Tuning a helical minibinder against a DUF4180 protein

A phenylalanine lies among the helices of this binding site, bordered by leucines, a glutamate and several arginines. It belongs to the target, a DUF4180 domain-containing protein from an uncultured Porphyromonas species. The binder is a 65-residue miniprotein.

Target sequence: MKVQTHQVGGRLLAEILSDQVILGTVEDALDLIGNMSYQGFDGVMVYEHNVPPEFFVLRNRLAGEILQKFAQYALSLTLIGDFGPYASPSLRDFIRESNARGQIRFVSTLEEALR

Starting binder: MSEKEIMEKIIRKIMDKVSYIAIKLLTEIYYEADDDKPNKEKIKSLRKSYNKAMDILKKLKSLLQ

The predicted pose of the binder on its target:
Amino acid sequence: MKVQTHQVGGRLLAEILSDQVILGTVEDALDLIGNMSYQGFDGVMVYEHNVPPEFFVLRNRLAGEILQKFAQYALSLTLIGDFGPYASPSLRDFIRESNARGQIRFVSTLEEALR
Amino acid sequence: MSEKEIMEKIIRKIMDKVSYIAIKLLTEIYYEADDDKPNKEKIKSLRKSYNKAMDILKKLKSLLQ
Repeated sequence: MKVQTHQVGGRLLAEILSDQVILGTVEDALDLIGNMSYQGFDGVMVYEHNVPPEFFVLRNRLAGEILQKFAQYALSLTLIGDFGPYASPSLRDFIRESNARGQIRFVSTLEEALR
Repeated sequence: MSEKEIMEKIIRKIMDKVSYIAIKLLTEIYYEADDDKPNKEKIKSLRKSYNKAMDILKKLKSLLQ
């Protein structure tokens, strides 16, 4: 798994560079969190294709469980992509409210993720 | 470490735990809202708890300024 390091202010952010699903399960999330935290990262940025399509179906609870693990271990998570195709009203409202809090973000570009 | 630095470290740890609770509540709100037959009383209760968590975060953040 290839990782690009970014330093933004006093924070160290890991950009995951993979064409594969990286956050497919809660166990995958715990593995990534452990690895990135051990390396000293404060946050992780993944792309839309790094999560399975089921992530965006709120009813199956996958997204909630994964996002809660990042919050539990105080590691920020940013998803980069186009979330319009998945947009149920509930998902759109969740994304808006999550972005307003800032720890878990859904953004369209790497430039936005690095802000 | 000074008393101020110790207090700020404690405050930040509490903020992390409250933030975790807030995320859990937020996800539960939108899981229920996405249901075919949302339980409105459950959503109302979750939203009250979420608002309390967010209010606590605001107060804790103000102590760091």

The binder's first helix runs across that phenylalanine, F94, reaching from the target's A74 at one end to its L58 and R59 at the other. The second helix adds contacts with target E97 and R101. All structures and binding changes described here are computed predictions, not observations. Each mutant carries one change to the binder and is compared with the reference, the best design up to that point.

1. L26K replaces a first-helix leucine that packs against target F94 and E97. The change is expected to weaken binding greatly, and the starting design remains the reference. The mutant cannot be placed on the target with confidence. Lysine may be a poor cover for the F94 ring, but without a reliable structure the cause stays open.

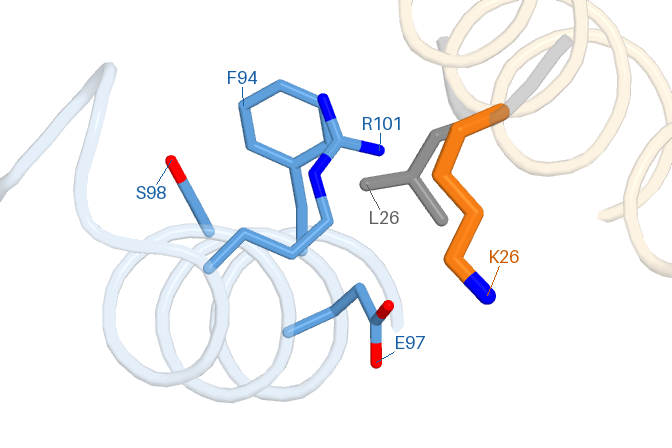
L26K near target F94 and E97, with the old side chain in gray, the new one in orange and target residues in blue. In every panel, a dashed line is a polar contact in that particular model; only those that persist from model to model count as bonds in the text.

2. Y31I changes a first-helix tyrosine that rests on target L58, R61 and G64 and hydrogen-bonds to the backbone of the last two. Predicted affinity rises, and the mutant becomes the reference. Isoleucine gives up those bonds and packs on L58, R59 and R61. Contacts shift along the helix: binder I23 reaches target L67, for example, while binder T27 loses its hydrogen bond to Q68. The compact, branched side chain may let the whole helix settle more comfortably.

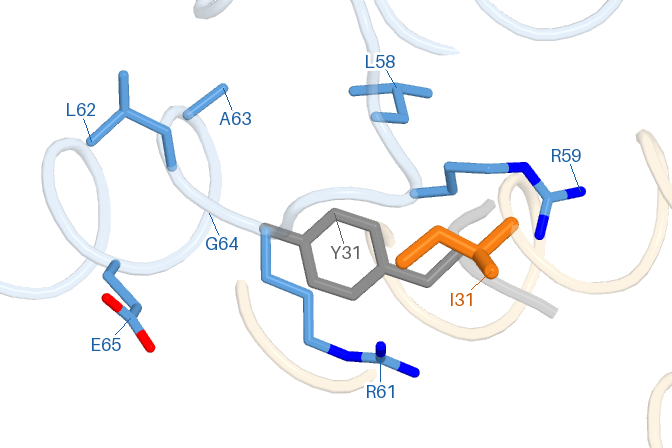
Y31I beside target L58, R59, R61 and G64.

3. R47T removes a second-helix arginine that forms a salt bridge with target E97. This is predicted to leave the binder binding far less tightly, and the change is discarded. Threonine makes no lasting contact with the target. Binder Y30 also loses its hydrogen bond to E97, although binder Y50 gains one. A neutral partner apparently cannot replace the long, positive side chain at this glutamate.

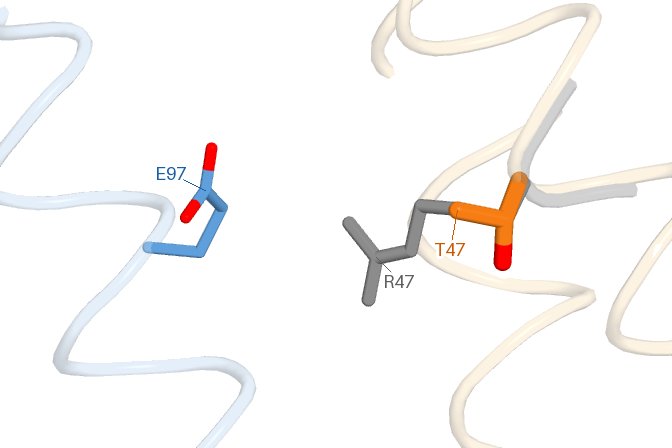
R47T and target E97.

4. A22D puts an acid on the first helix, where alanine only grazes target R101. The change is expected to leave binding about as it is, so the reference stands. Aspartate does form a salt bridge with R101. Both charged groups must shed water to pair, however, and that cost may cancel the gain.

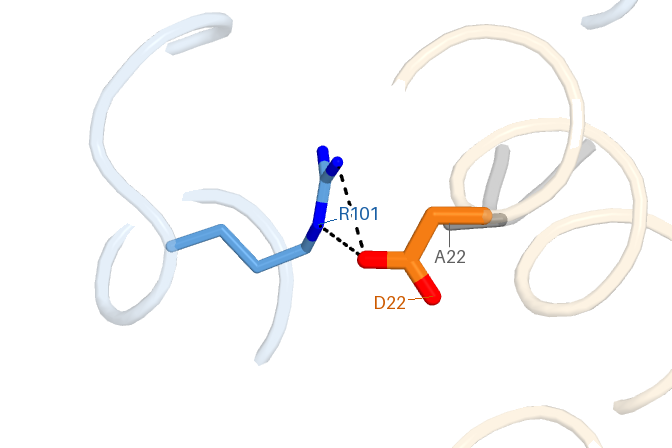
A22D next to target R101.

5. I31L exchanges the isoleucine lying against target L58, R59 and R61 for its isomer. Computed affinity falls steeply, and isoleucine stays. Leucine keeps R59 and R61 but loses L58, and a backbone hydrogen bond between binder Y30 and target S90 disappears. The two side chains are equal in size and similarly nonpolar, so shape is the likely issue: isoleucine branches one carbon nearer the backbone.

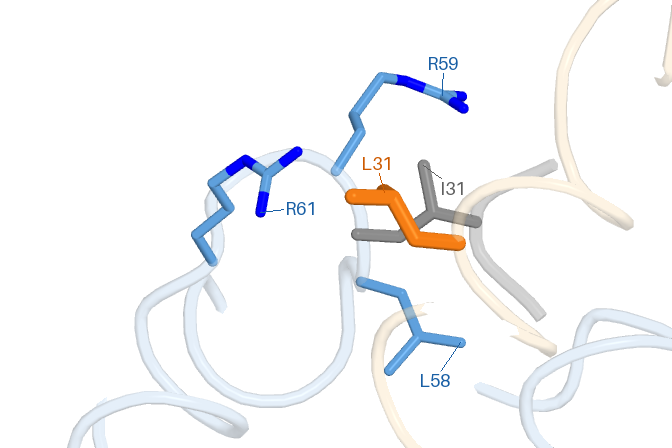
I31L with target L58, R59 and R61.

6. L26R returns to the leucine on target F94 and E97. The mutant is predicted to bind about as tightly as the reference, and leucine is kept. Arginine preserves both contacts and extends to target S98. Positive charge alone therefore seems not to explain the lysine result. Arginine's flat guanidinium group may lie against this surface better than an amine does, though the two mutants were made from different references.

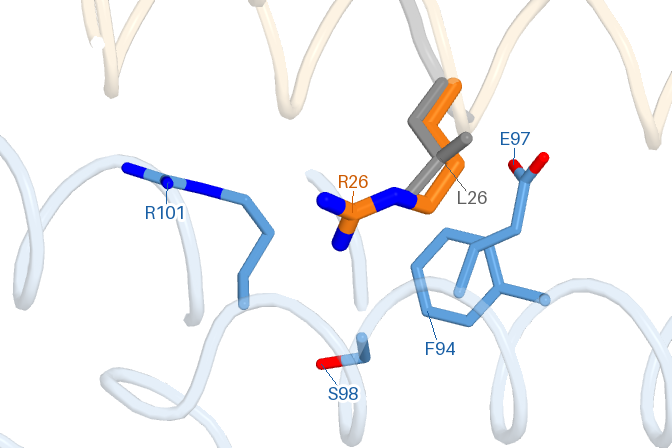
L26R among target F94, E97, S98 and R101.

7. D16Q lengthens and neutralizes a first-helix aspartate that rests against target Q72. The change is expected to improve binding, and it joins Y31I in the reference. Glutamine hydrogen-bonds to the backbone of Q72 and packs on target A74. Its amide can donate a hydrogen bond to a backbone carbonyl, as a charged aspartate cannot, and its extra carbon probably supplies the reach.

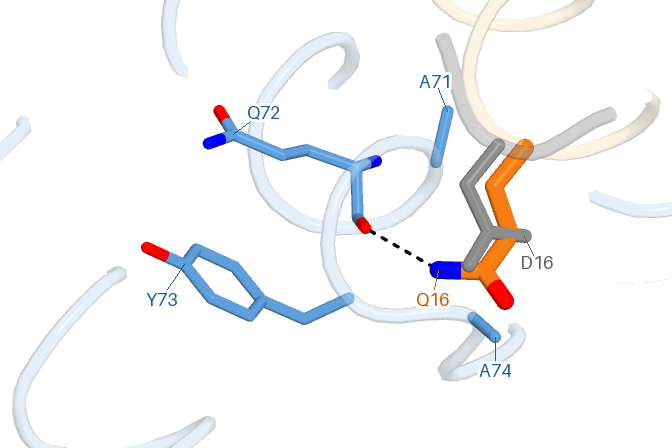
D16Q beside target A71, Q72 and A74.

8. Y20F takes the hydroxyl from a first-helix tyrosine that packs on target Q68 and Q72 and has a backbone hydrogen bond with Q68. Modelled affinity holds steady, and the reference is unchanged. Phenylalanine loses the bond but still lies against both glutamines, which suggests that the ring does the useful work here.

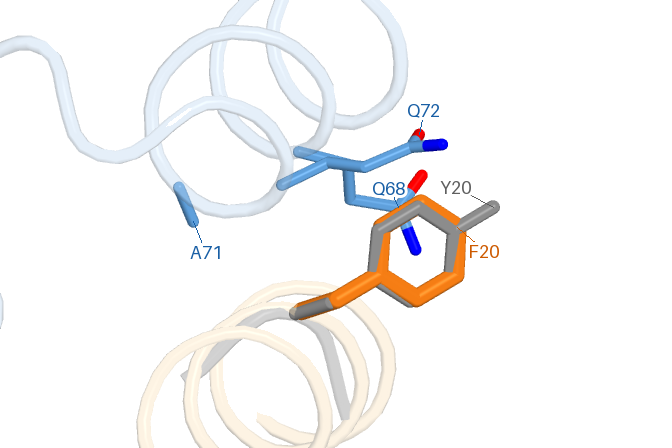
Y20F against target Q68, A71 and Q72.

9. Y50R alters a second-helix tyrosine at the fringe of target E97 and R101. The binder is predicted to hold the target about as tightly as before, and the change is not adopted. Arginine makes a salt bridge with E97. Binder R47 already pairs with that glutamate, so a further positive partner may have little to add.

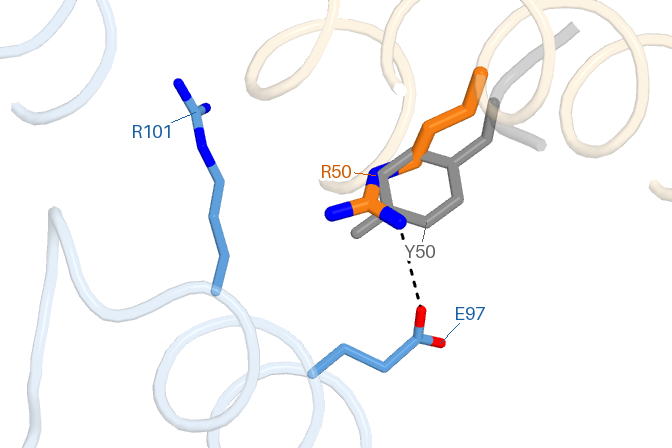
Y50R near target E97 and R101.

10. I31D introduces a negative charge where isoleucine packs on target L58, R59 and R61. It is expected to weaken binding severely, so isoleucine again stays. Despite the neighboring arginines, aspartate only brushes these residues. Binder E28 loses its salt bridge to R61, and binder Q16 its hydrogen bond to Q72. The position seems to need a fitted nonpolar group more than a complementary charge.

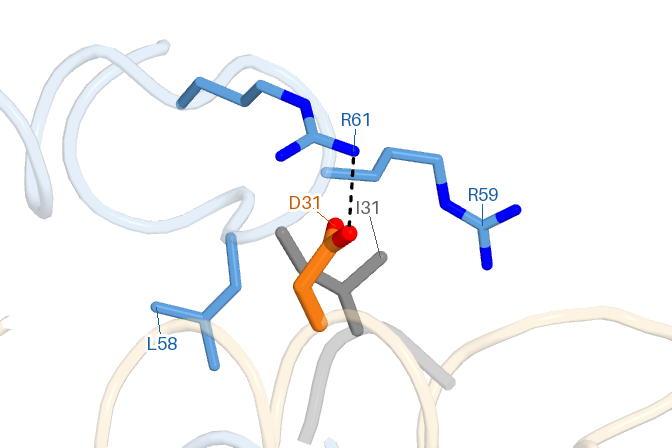
I31D with target L58, R59 and R61.

11. K40E reverses the charge of a second-helix lysine that has no persistent contact with the target. Predicted affinity barely moves, and the reference stands. The glutamate also stays clear of the target, as one might expect so far from the site. A salt bridge appears between binder D35 and target R59, without evident benefit.

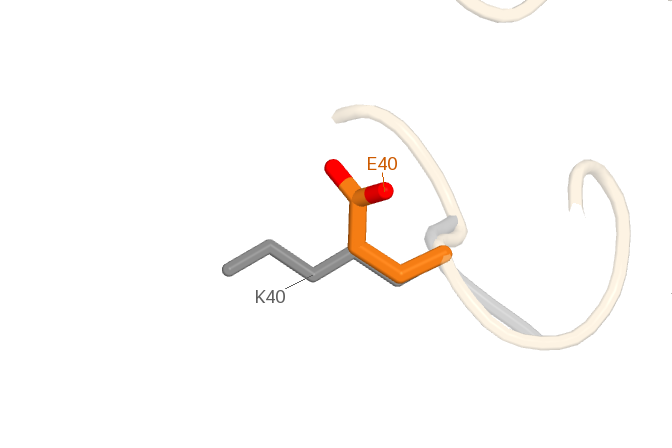
K40E, with no target residue close enough to be drawn.

12. D34L replaces an aspartate near the end of the first helix, where it packs on target S90. This is predicted to leave the binder binding much less tightly, and aspartate is retained. Leucine still touches S90 and adds a backbone hydrogen bond with target R59, so the contacts do not explain the loss. A small acid may simply suit the polar surroundings of a serine and an arginine better.

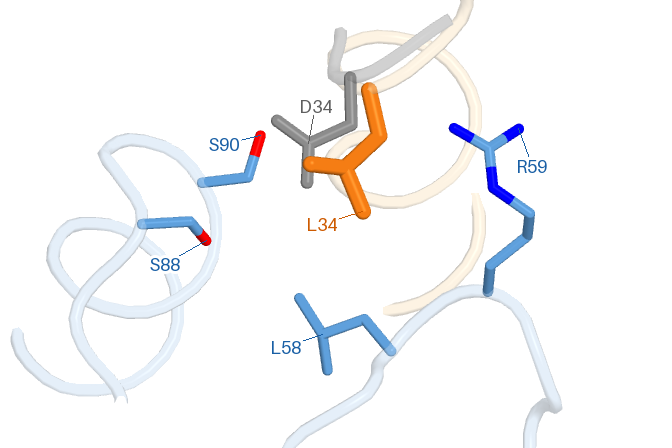
D34L among target L58, R59, S88 and S90.

13. E28L removes the first-helix glutamate that forms a salt bridge with target R61. The change is expected to weaken binding and is set aside. Leucine makes only glancing contact with R61. Binder D34 gains a salt bridge to target R59 and binder Y20 a hydrogen bond to Q68, but these apparently do not make up for the lost charge pair.

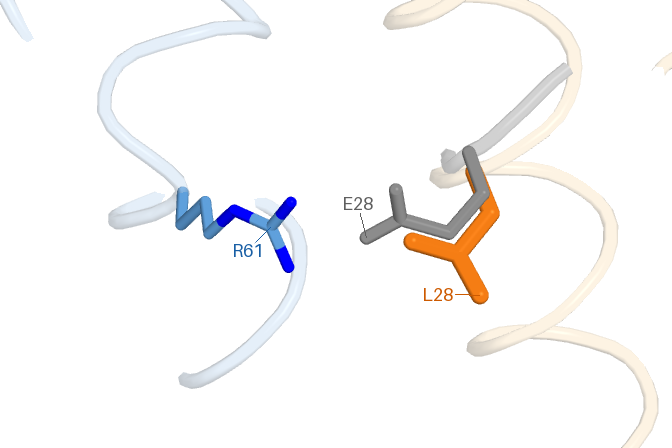
E28L and target R61.

14. D34K places a long, positive side chain where aspartate meets target S90. Computed affinity drops sharply, and the reference keeps its aspartate. No dependable bound arrangement emerges for the mutant. Repulsion from target R59 is plausible, but neutral leucine also fares badly, so losing the short acid may be the common cause.

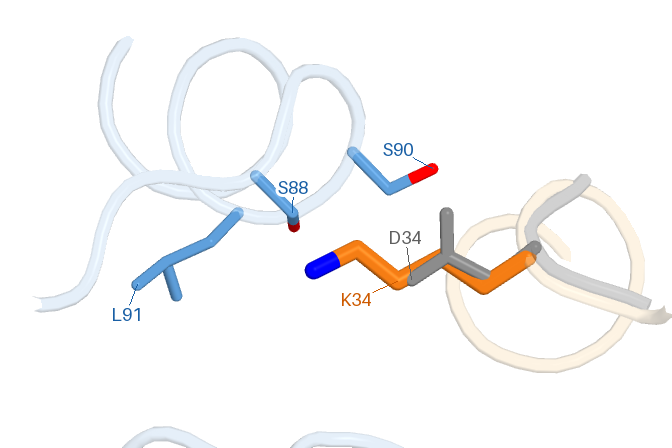
D34K, laid onto the earlier design's pose, near target S88, S90 and L91.

15. K24H changes a first-helix lysine that leans on target Q68. As modelled, the mutant binds about as tightly as the reference, and lysine stays. Histidine hardly reaches Q68, which suggests that this contact contributes little.

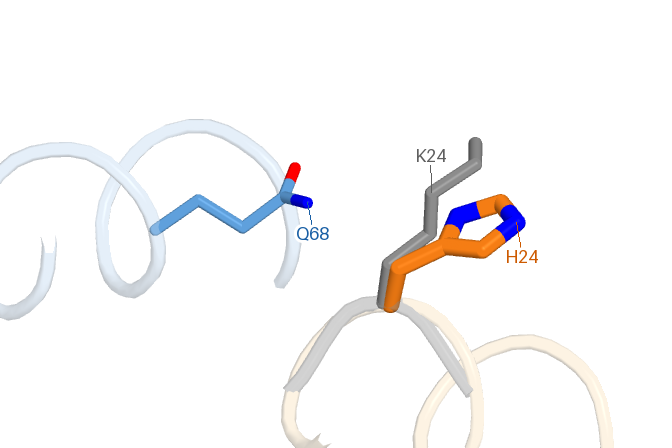
K24H beside target Q68.

16. I23F enlarges a first-helix isoleucine that packs on target L67, Q68 and R101. The change is expected to improve binding and is carried into the reference with Y31I and D16Q. Phenylalanine keeps those neighbors and also reaches target A71, F94 and I104. Binder Q16 gains a hydrogen bond to the backbone of A71, while binder I31 leaves L58 and binder M54 leaves R101. The ring probably fills a largely nonpolar hollow that isoleucine only partly occupies.

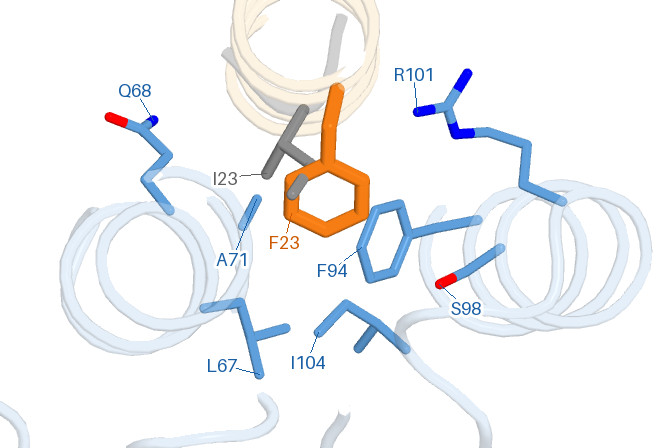
I23F among target L67, Q68, A71, F94, R101 and I104.

17. K52F puts an aromatic ring in place of a second-helix lysine that makes no regular contact with the target. Modelled affinity stays level, and the change is not kept. Phenylalanine finds no target partner either, and a nonpolar group presumably helps only if it has something to pack against.

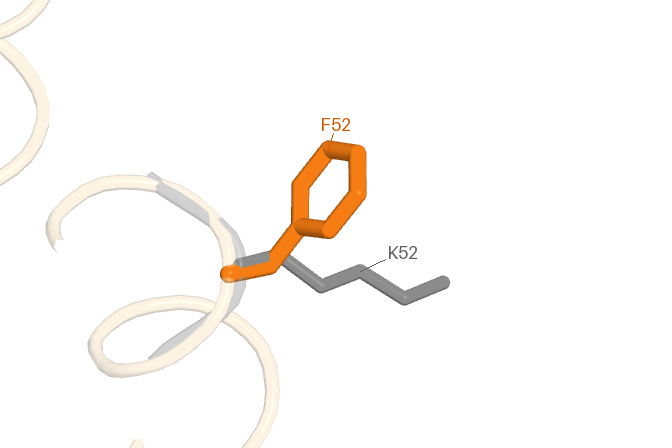
K52F, with no target residue near enough to be shown.

18. F23T shrinks the phenylalanine seated among target L67, Q68, A71, F94, R101 and I104. The mutant is predicted to bind less tightly, and phenylalanine remains. Threonine touches L67 and Q68 and hydrogen-bonds to R101, but no longer reaches A71, F94 or I104. Binder Q16 and Y20 also lose their contacts with A71. The new polar bond appears to be poor compensation for an underfilled hollow.

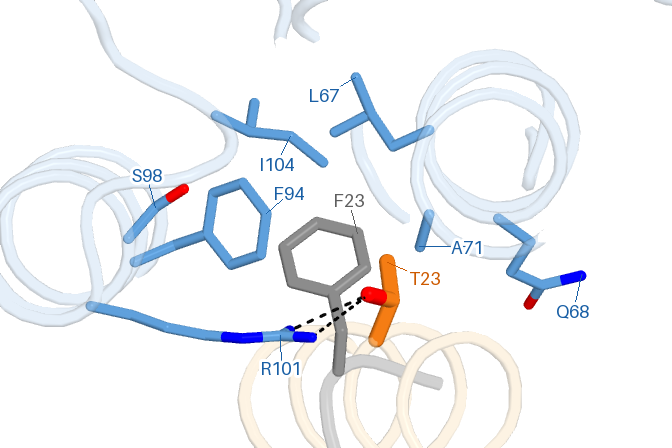
F23T with target L67, Q68, A71, F94, R101 and I104.

The best design overall combines D16Q, I23F and Y31I. It is predicted to bind far better than the starting binder, and its interface is modelled with confidence.

Final binder: MSEKEIMEKIIRKIMQKVSYIAFKLLTEIYIEADDDKPNKEKIKSLRKSYNKAMDILKKLKSLLQ

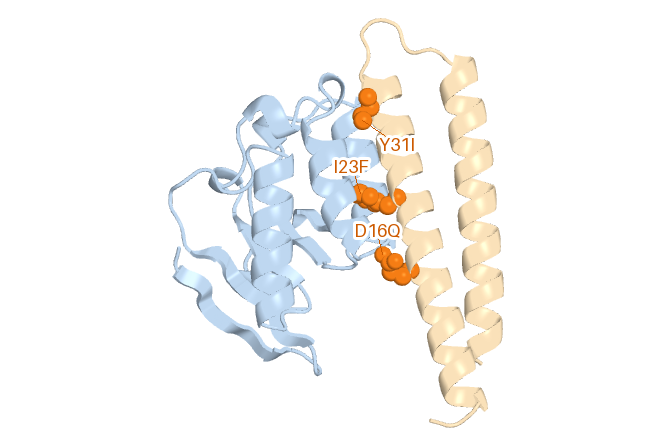
The final complex, with the target in pale blue, the binder in pale orange and the side chains that differ from the start as orange spheres.

The predictions favor a nonpolar center on the binder's first helix. Position 23 does best with a large aromatic ring, set among target L67, A71, F94 and I104. Position 26 covers F94 with leucine or, about equally well, arginine. Position 31 prefers isoleucine beside target R61, apparently for its shape. At position 20, either tyrosine or phenylalanine serves against target Q68 and Q72. Binder T27 and Y30 also lie on F94, but neither was varied.

Around this center, the predictions favor particular polar side chains: glutamine at 16 for the backbone of target A71 and Q72, glutamate at 28 for R61, and arginine at 47 for E97. They also favor aspartate at 34, which in the final model forms a salt bridge with target R59 and hydrogen-bonds to S90.

The changes to avoid, by these predictions, are lysine at 26, leucine or aspartate at 31, leucine or lysine at 34, a small polar residue at 23, and loss of the charge at 28 or 47. Extra salt bridges from 22 or 50, and the changes tried at 24, 40 and 52, bring no expected gain.